# Mutating a minibinder against a DUF488 protein

The target was a DUF488 domain-containing protein. Its binding site combined a largely nonpolar helical surface with neighbouring loops and charged side chains.

Target sequence: MFLYTLQLAKYRWLSDTRAFLLDTTVKTGNPLFAPSWELVTGIKSKTLTEDEYTAGYYTLMRKSFVDHTPEWLALFSHPVVVLGCYCPAGNFCHRHLLTDILEKIAIQERFHFVRGGEITSKEQLDSLIEFWNKEFE

Starting 79-residue minibinder: QLSLEEFFKRLKRAFKNSKKLRPYEKNELRVYRRIARILKKKGESEETIIKEILKLLSKFTPKALKKEIQEVIEKILSA

Backbone model:
């Protein structure tokens, strides 16, 4: 699996590509991968540190994985997956924590995994589409 | 009643016979065979495992491949 991250506002960039967009947001996303409202409000109001948020997110995702293992593994069936969240590129965000979790699962399951990084421009995406076409066709 | 063995045989054939899905065949089968082993170890019936895999195939499909995946599902169920 080639895994990328993207600001969710740019979701239309992926519309006609082979990439599977995973919305990881609390409001509109897949709840298996989303943070809780308590984590979101805690980090925004600064009642949680980034380390406390990270520990809380990992605890939440560990339970999600145990309870919903087939759905988690099914992500790896797609050769190109893009994690979506509203946070700006380079900011602290759970989509980067989820990337680390998925990498650990891929190592454990011996699935192919490549960390592709953040997609930040349409020009970068056009180059990635050409790369994906050569890799998978 | 469709066995797991026959299900994966049909899934493999359907992916290999699709121009758009053929590049994904080996990876899809590897992942879903792993899922099937996990569910079987938990004591789920082959019928339940097949239903869960078909649901996952539908759920994790890029928009550009949605028609092709739906055709695969229909072929597996109708064969």
């Amino acid at each position: 699996m080639f895994l990328y991250t993207l600001q969710l506002a740019k979701y239309r960039w992926l519309s006609d590509t082979r990439a599977f967009l995973l919305d990881t947001t609390v409001k509109t996303g897949n709840p298996l991968f989303a943070p809780s409202w308590e984590l979101v409000t805690g980090i925004k109001s600064k009642t949680l540190t980034e380390d406390e948020y990270t520990a809380g997110y990992y605890t939440l995702m560990r339970k999600s994985f145990v309870d919903h293992t087939p759905e988690w593994l099914a992500l790896f069936s797609h050769p190109v997956v893009v994690l979506g969240c509203y946070c700006p590129a380079g900011n602290f965000c759970h989509r980067h924590l989820l990337t680390d979790i998925l990498e650990k699962i891929a190592i454990q399951e011996r699935f192919h995994f490549v960390r592709g990084g953040e997609i930040t421009s349409k020009e970068q995406l056009d180059s990635l589409i050409e790369f994906w076409n050569k890799e998978f066709e | 009643q469709l066995s797991l063995e026959e299900f994966f045989k049909r899934l493999k054939r359907a992916f290999k016979n699709s121009k758009k899905l053929r590049p994904y065949e080996k990876n899809e089968l590897r992942v879903y065979r792993r899922i099937a082993r996990i569910l079987k170890k938990k004591g789920e019936s082959e019928e339940t495992i097949i239903k869960e895999i078909l649901k996952l195939l539908s759920k994790f499909t890029p928009k550009a491949l949605k028609k092709e995946i739906q055709e695969v599902i229909e072929k597996i169920l109708s064969a």

All structures and changes in binding were computed predictions rather than laboratory measurements. Initially, the binder's second helix lay across target Pro70, Leu73, Ala74, Phe76, Ser77 and Phe111, while its third helix and the following loop reached target Glu71, His78 and Phe20. Each variant was made from the best design so far, and mutations were carried forward only where stated.

## 1. p.Lys63Gly

Binder loop residue Lys63 only grazed target Ser15. Replacing it with glycine left predicted binding about the same. Gly63 made no lasting target contact, suggesting that the lysine had contributed little.

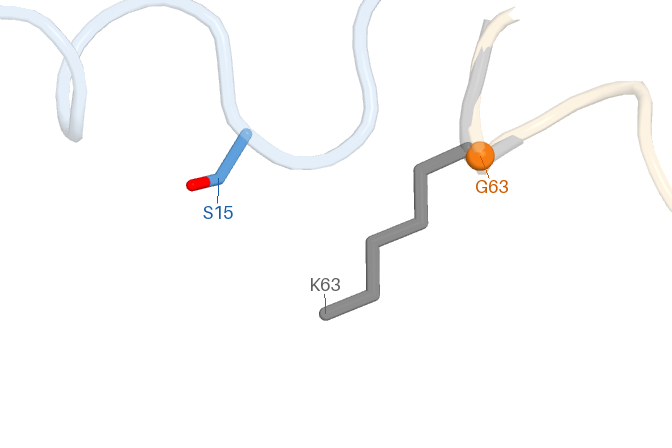
The p.Lys63Gly mutation beside target Ser15, with the old side chain in gray, the new residue in orange and the target in blue. Only one of the repeated predictions is pictured each time, with dashes for its possible hydrogen bonds; the text goes by what most predictions agree on, which may be fewer bonds.

## 2. p.Lys63Thr

Threonine, which is short and branched, next replaced the same lysine near target Ser15. Predicted affinity hardly moved. Like glycine, Thr63 found no steady partner on the target.

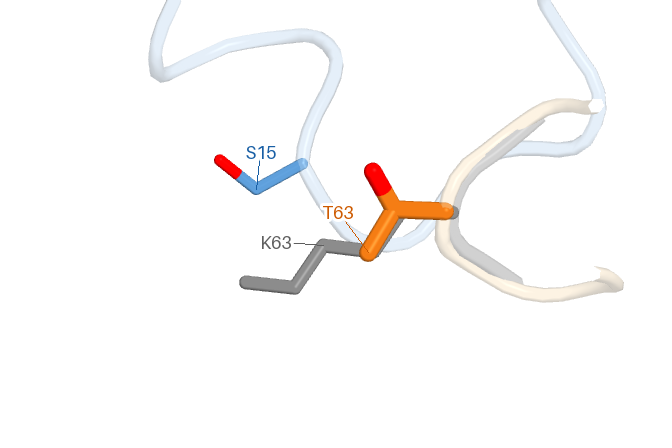
The p.Lys63Thr mutation with target Ser15.

## 3. p.Pro23Trp

Pro23, in the binder's second helix, rested against target Phe136. Tryptophan here was expected neither to help nor to hurt. It packed against target Pro79 as well as Phe136, but hydrogen bonds were lost from binder Tyr24 to target Arg18 and from binder Asn27 to the target backbone. These losses may have offset the added packing.

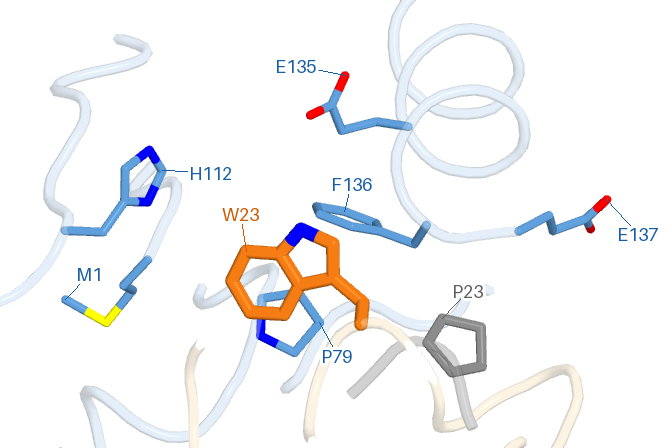
The p.Pro23Trp mutation with target Pro79, Phe136 and nearby residues.

## 4. p.Lys63Gln

Glutamine removed the charge of binder Lys63, which lay at the edge of target Ser15. Predicted binding was essentially unchanged. Gln63 brushed the same serine, so the charge appeared dispensable.

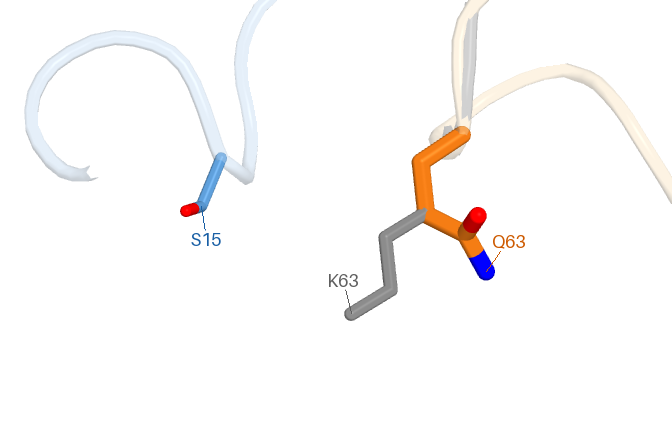
The p.Lys63Gln mutation with target Ser15.

## 5. p.Asn27Ala

Asn27, in the binder's second helix, hydrogen-bonded to the backbone of target Phe76 and Ser77. Trimming it to alanine had little effect on predicted affinity, although Ala27 held no steady contact. The bonds may have barely repaid the cost of stripping water from the amide.

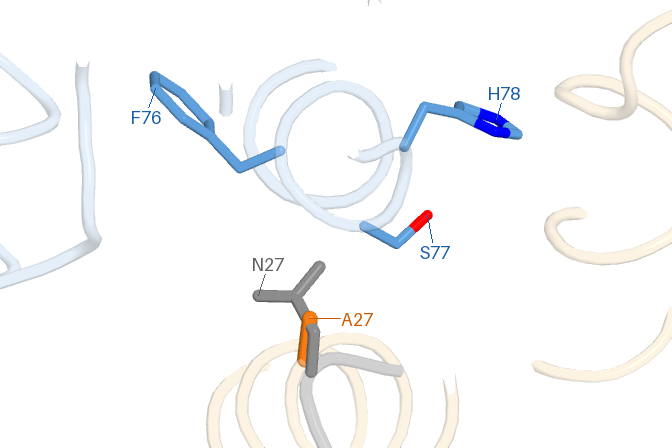
The p.Asn27Ala mutation with target Phe76, Ser77 and His78.

## 6. p.Phe60Lys

Binder loop residue Phe60 nestled among target Phe20, Glu71, Ala74, Leu75 and His78, and its backbone hydrogen-bonded to that histidine. With lysine in its place, predicted binding was weaker. Lys60 merely skimmed target Ser77, His78 and Pro79. Binder Pro62 lost target Phe20, and binder Asn27 lost its bond to target Ser77, although binder Arg34 gained packing against target Glu109. A flexible, charged chain was probably a poor substitute for a ring in this mostly nonpolar pocket.

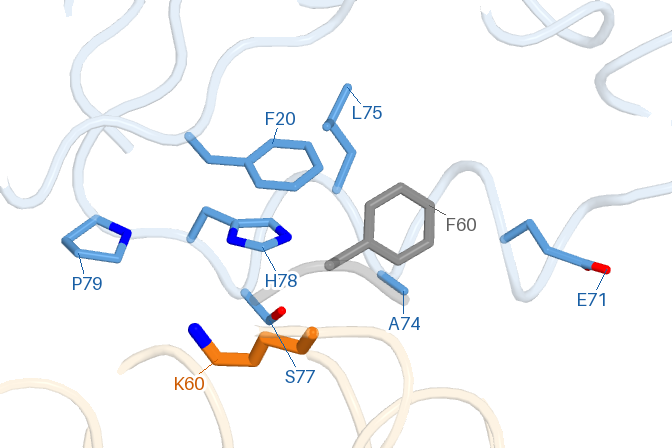
The p.Phe60Lys mutation with target Phe20, Glu71, Ala74, Leu75, Ser77, His78 and Pro79.

## 7. p.Val31Ala

Val31, in the binder's second helix, sat against target Phe76, Ser77 and Phe111. Shortening it to alanine was predicted to diminish binding greatly. Ala31 reached only the serine. Binder Tyr24 also lost target Phe136, and binder Asn27 lost its bonds to the target backbone. Valine's methyl groups likely filled the space beside the aromatic rings and helped seat the helix.

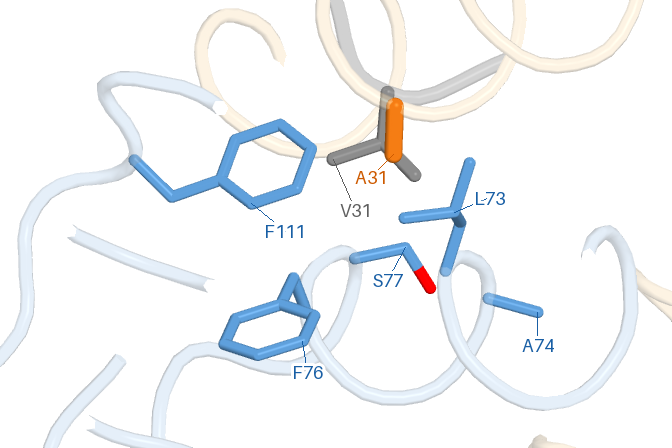
The p.Val31Ala mutation with target Leu73, Ala74, Phe76, Ser77 and Phe111.

## 8. p.Asn27Ile

Isoleucine replaced binder Asn27, whose amide bonded to the backbone of target Phe76 and Ser77. Predicted affinity increased, and this variant became the best design so far. Ile27 gave up the hydrogen bonds and packed against target Ser77. Because alanine had removed the amide without benefit, the gain probably came from the larger side chain's fit.

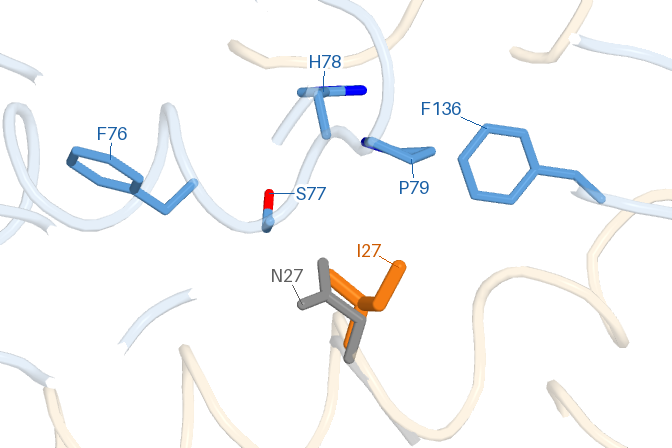
The p.Asn27Ile mutation with target Phe76, Ser77, His78, Pro79 and Phe136.

## 9. p.Lys20Arg

Binder loop residue Lys20 had no stable contact with the target. Exchanging it for arginine made no appreciable difference to predicted binding. Arg20 kept the positive charge and likewise stayed out of the interface.

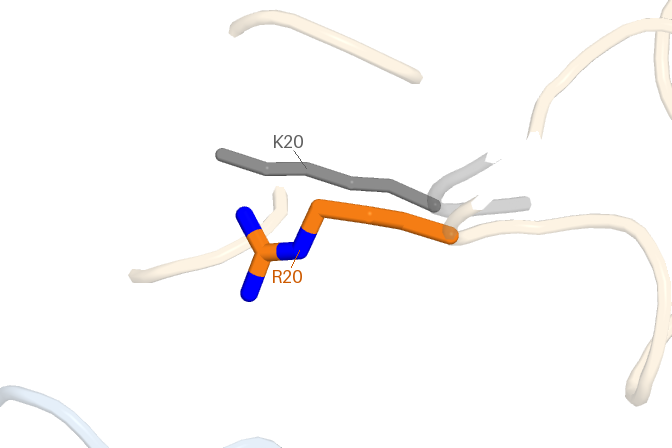
The p.Lys20Arg mutation, with no target residue near enough to draw.

## 10. p.Lys59Arg

Lys59, in the binder's third helix, lightly touched target Phe20, Asn30 and Glu71. The arginine variant was predicted to bind about equally well. Arg59 only grazed target Phe20, and neither side chain formed a salt bridge with target Glu71, which may explain the indifference.

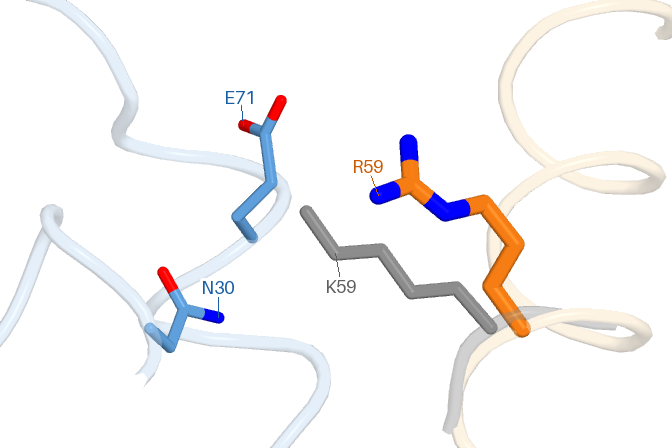
The p.Lys59Arg mutation with target Asn30 and Glu71.

## 11. p.Glu5Lys

Glu5, in the binder's first helix, lay away from the target. Reversing its charge with lysine left predicted affinity much as before. Lys5 also made no lasting contact. Binder Ala64 lost its packing against target Asp16, a distant change that the contacts did not explain.

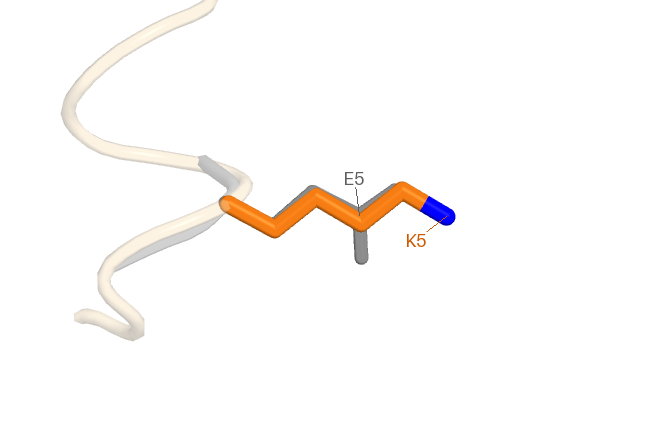
The p.Glu5Lys mutation, with no target residue near enough to draw.

## 12. p.Ile27Gln

Binder Ile27, which leaned on target Ser77, was changed to glutamine. Predicted binding was comparable, so isoleucine stayed. Gln27 preserved that packing and hydrogen-bonded to the backbone of target Phe76 and His78. Packing against the serine, shared by isoleucine and glutamine but not asparagine or alanine, seemed to matter more than polarity.

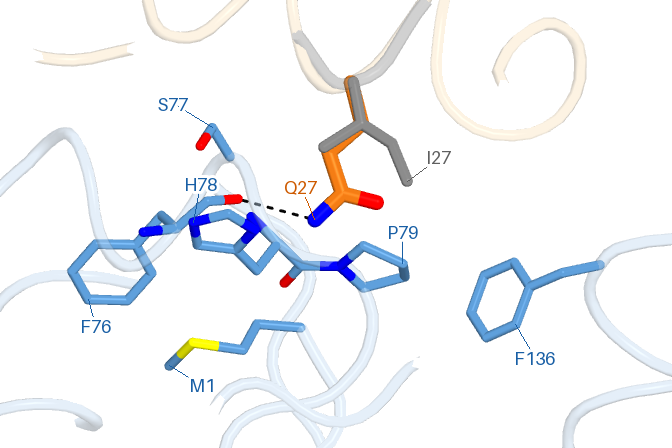
The p.Ile27Gln mutation with target Phe76, Ser77, His78 and nearby residues.

## 13. p.Pro23Ser

Serine replaced binder Pro23, whose ring lay against target Phe136. The mutation was predicted to strengthen binding and was carried forward alongside Ile27. Ser23 still packed against that phenylalanine and added a hydrogen bond to its backbone. Elsewhere, binder Leu65 gained target Arg18, while binder Phe60 lost target Leu75. The new bond, which proline cannot donate and tryptophan had not made, plausibly supplied the benefit.

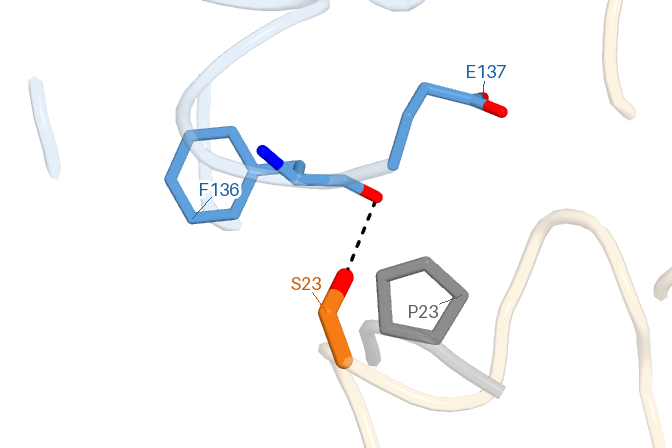
The p.Pro23Ser mutation with target Phe136 and Glu137.

## 14. p.Phe60Tyr

Binder Phe60 now contacted target Phe20, Glu71, Ala74 and His78. Adding a hydroxyl to make tyrosine scarcely altered predicted affinity. Tyr60 hydrogen-bonded to target Asn30 and Glu71 and kept most of the packing, but lost the backbone bond to target His78. Both it and binder Tyr32 lost target Ala74, while binder Arg34 gained packing against target Glu109. With the aromatic ring preserved, these exchanges apparently balanced.

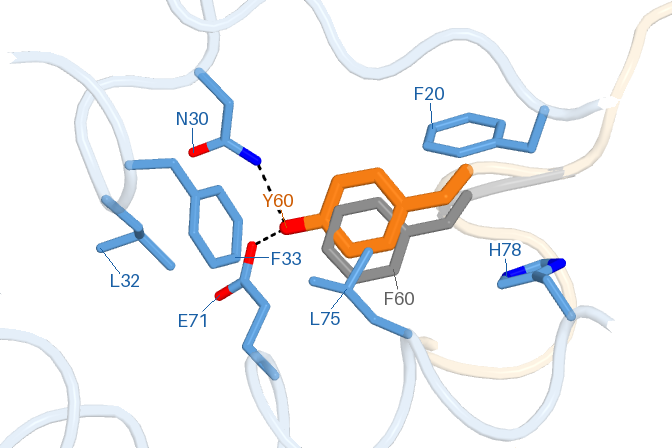
The p.Phe60Tyr mutation with target Phe20, Asn30, Glu71, His78 and nearby residues.

## 15. p.Glu28Gln

Glu28, in the binder's second helix, at this stage rested against target Ser77. Glutamine was expected to have little effect on binding. Gln28 hydrogen-bonded to that serine's backbone and side chain, and binder Lys59 and Phe60 gained packing against the target. The added contacts brought no evident advantage, perhaps partly because bonds to the target replaced bonds to water.

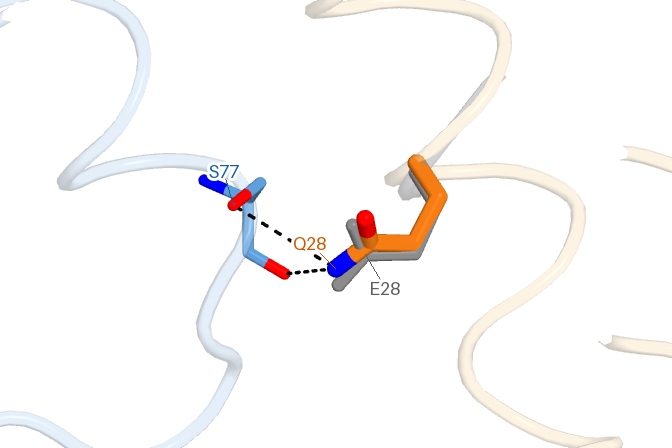
The p.Glu28Gln mutation with target Ser77.

## 16. p.Ala64Val

Binder loop residue Ala64 touched target Asp16. When it was enlarged to valine, predicted binding stayed roughly level. Val64 met the same aspartate, while binder Phe60 lost target Glu71 and binder Leu65 lost target Arg18. Extra nonpolar bulk probably had little to offer beside a charged residue.

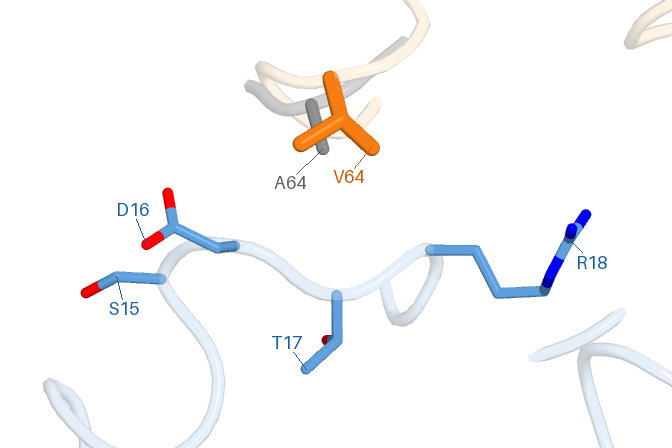
The p.Ala64Val mutation with target Ser15, Asp16, Thr17 and Arg18.

## 17. p.Ile35Val

Ile35, in the binder's second helix, covered target Pro70, Leu73 and Ala74. The smaller valine gave similar predicted affinity. Val35 lost the alanine but held the proline and leucine, and binder Phe60 regained target Leu75. Enough of this nonpolar patch seemingly remained covered.

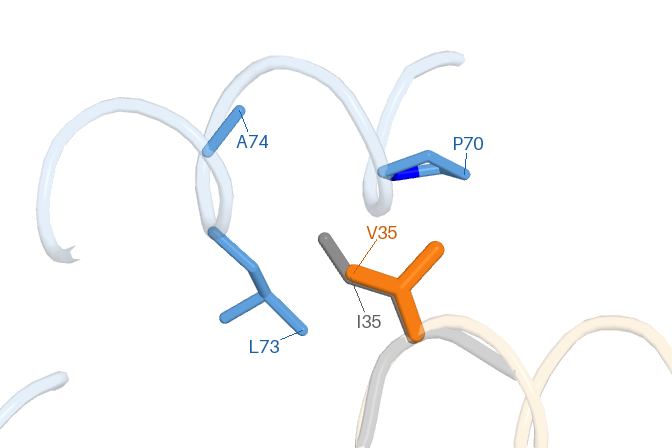
The p.Ile35Val mutation with target Pro70, Leu73 and Ala74.

## The final design and what the target wants

The best design overall combined p.Asn27Ile and p.Pro23Ser. Its predicted binding was far stronger than that of the starting design, and its interface was modelled with confidence.

Final sequence: QLSLEEFFKRLKRAFKNSKKLRSYEKIELRVYRRIARILKKKGESEETIIKEILKLLSKFTPKALKKEIQEVIEKILSA

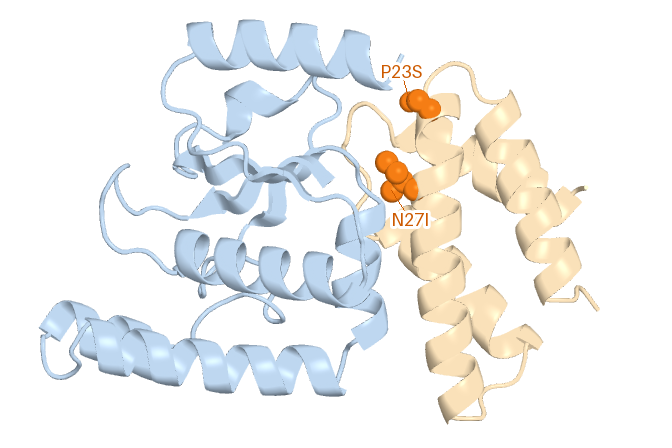
The final complex, with the target in pale blue, the binder in pale orange and the side chains that differ from the start as orange spheres.

The predictions favored a binder anchored by a nonpolar side chain such as valine at position 31, against target Phe76 and Phe111, and an aromatic ring at position 60, beside target Phe20 and His78. They also favored isoleucine or glutamine at binder position 27, packed against target Ser77, and a small hydrogen-bonding residue, serine, at position 23 beside target Phe136. Binder position 35 accepted either isoleucine or valine.

Binder Tyr24, Arg30 and Arg34 made polar contacts with target Arg18, Arg110 and Glu109, respectively, and binder Leu39, Leu56 and Pro62 added packing, but none of these was varied. The mutations tried at peripheral positions offered little, and extra hydrogen bonds did not reliably raise predicted affinity. Above all, the predictions argued against shrinking binder Val31 or trading the ring of binder Phe60 for a flexible, charged side chain.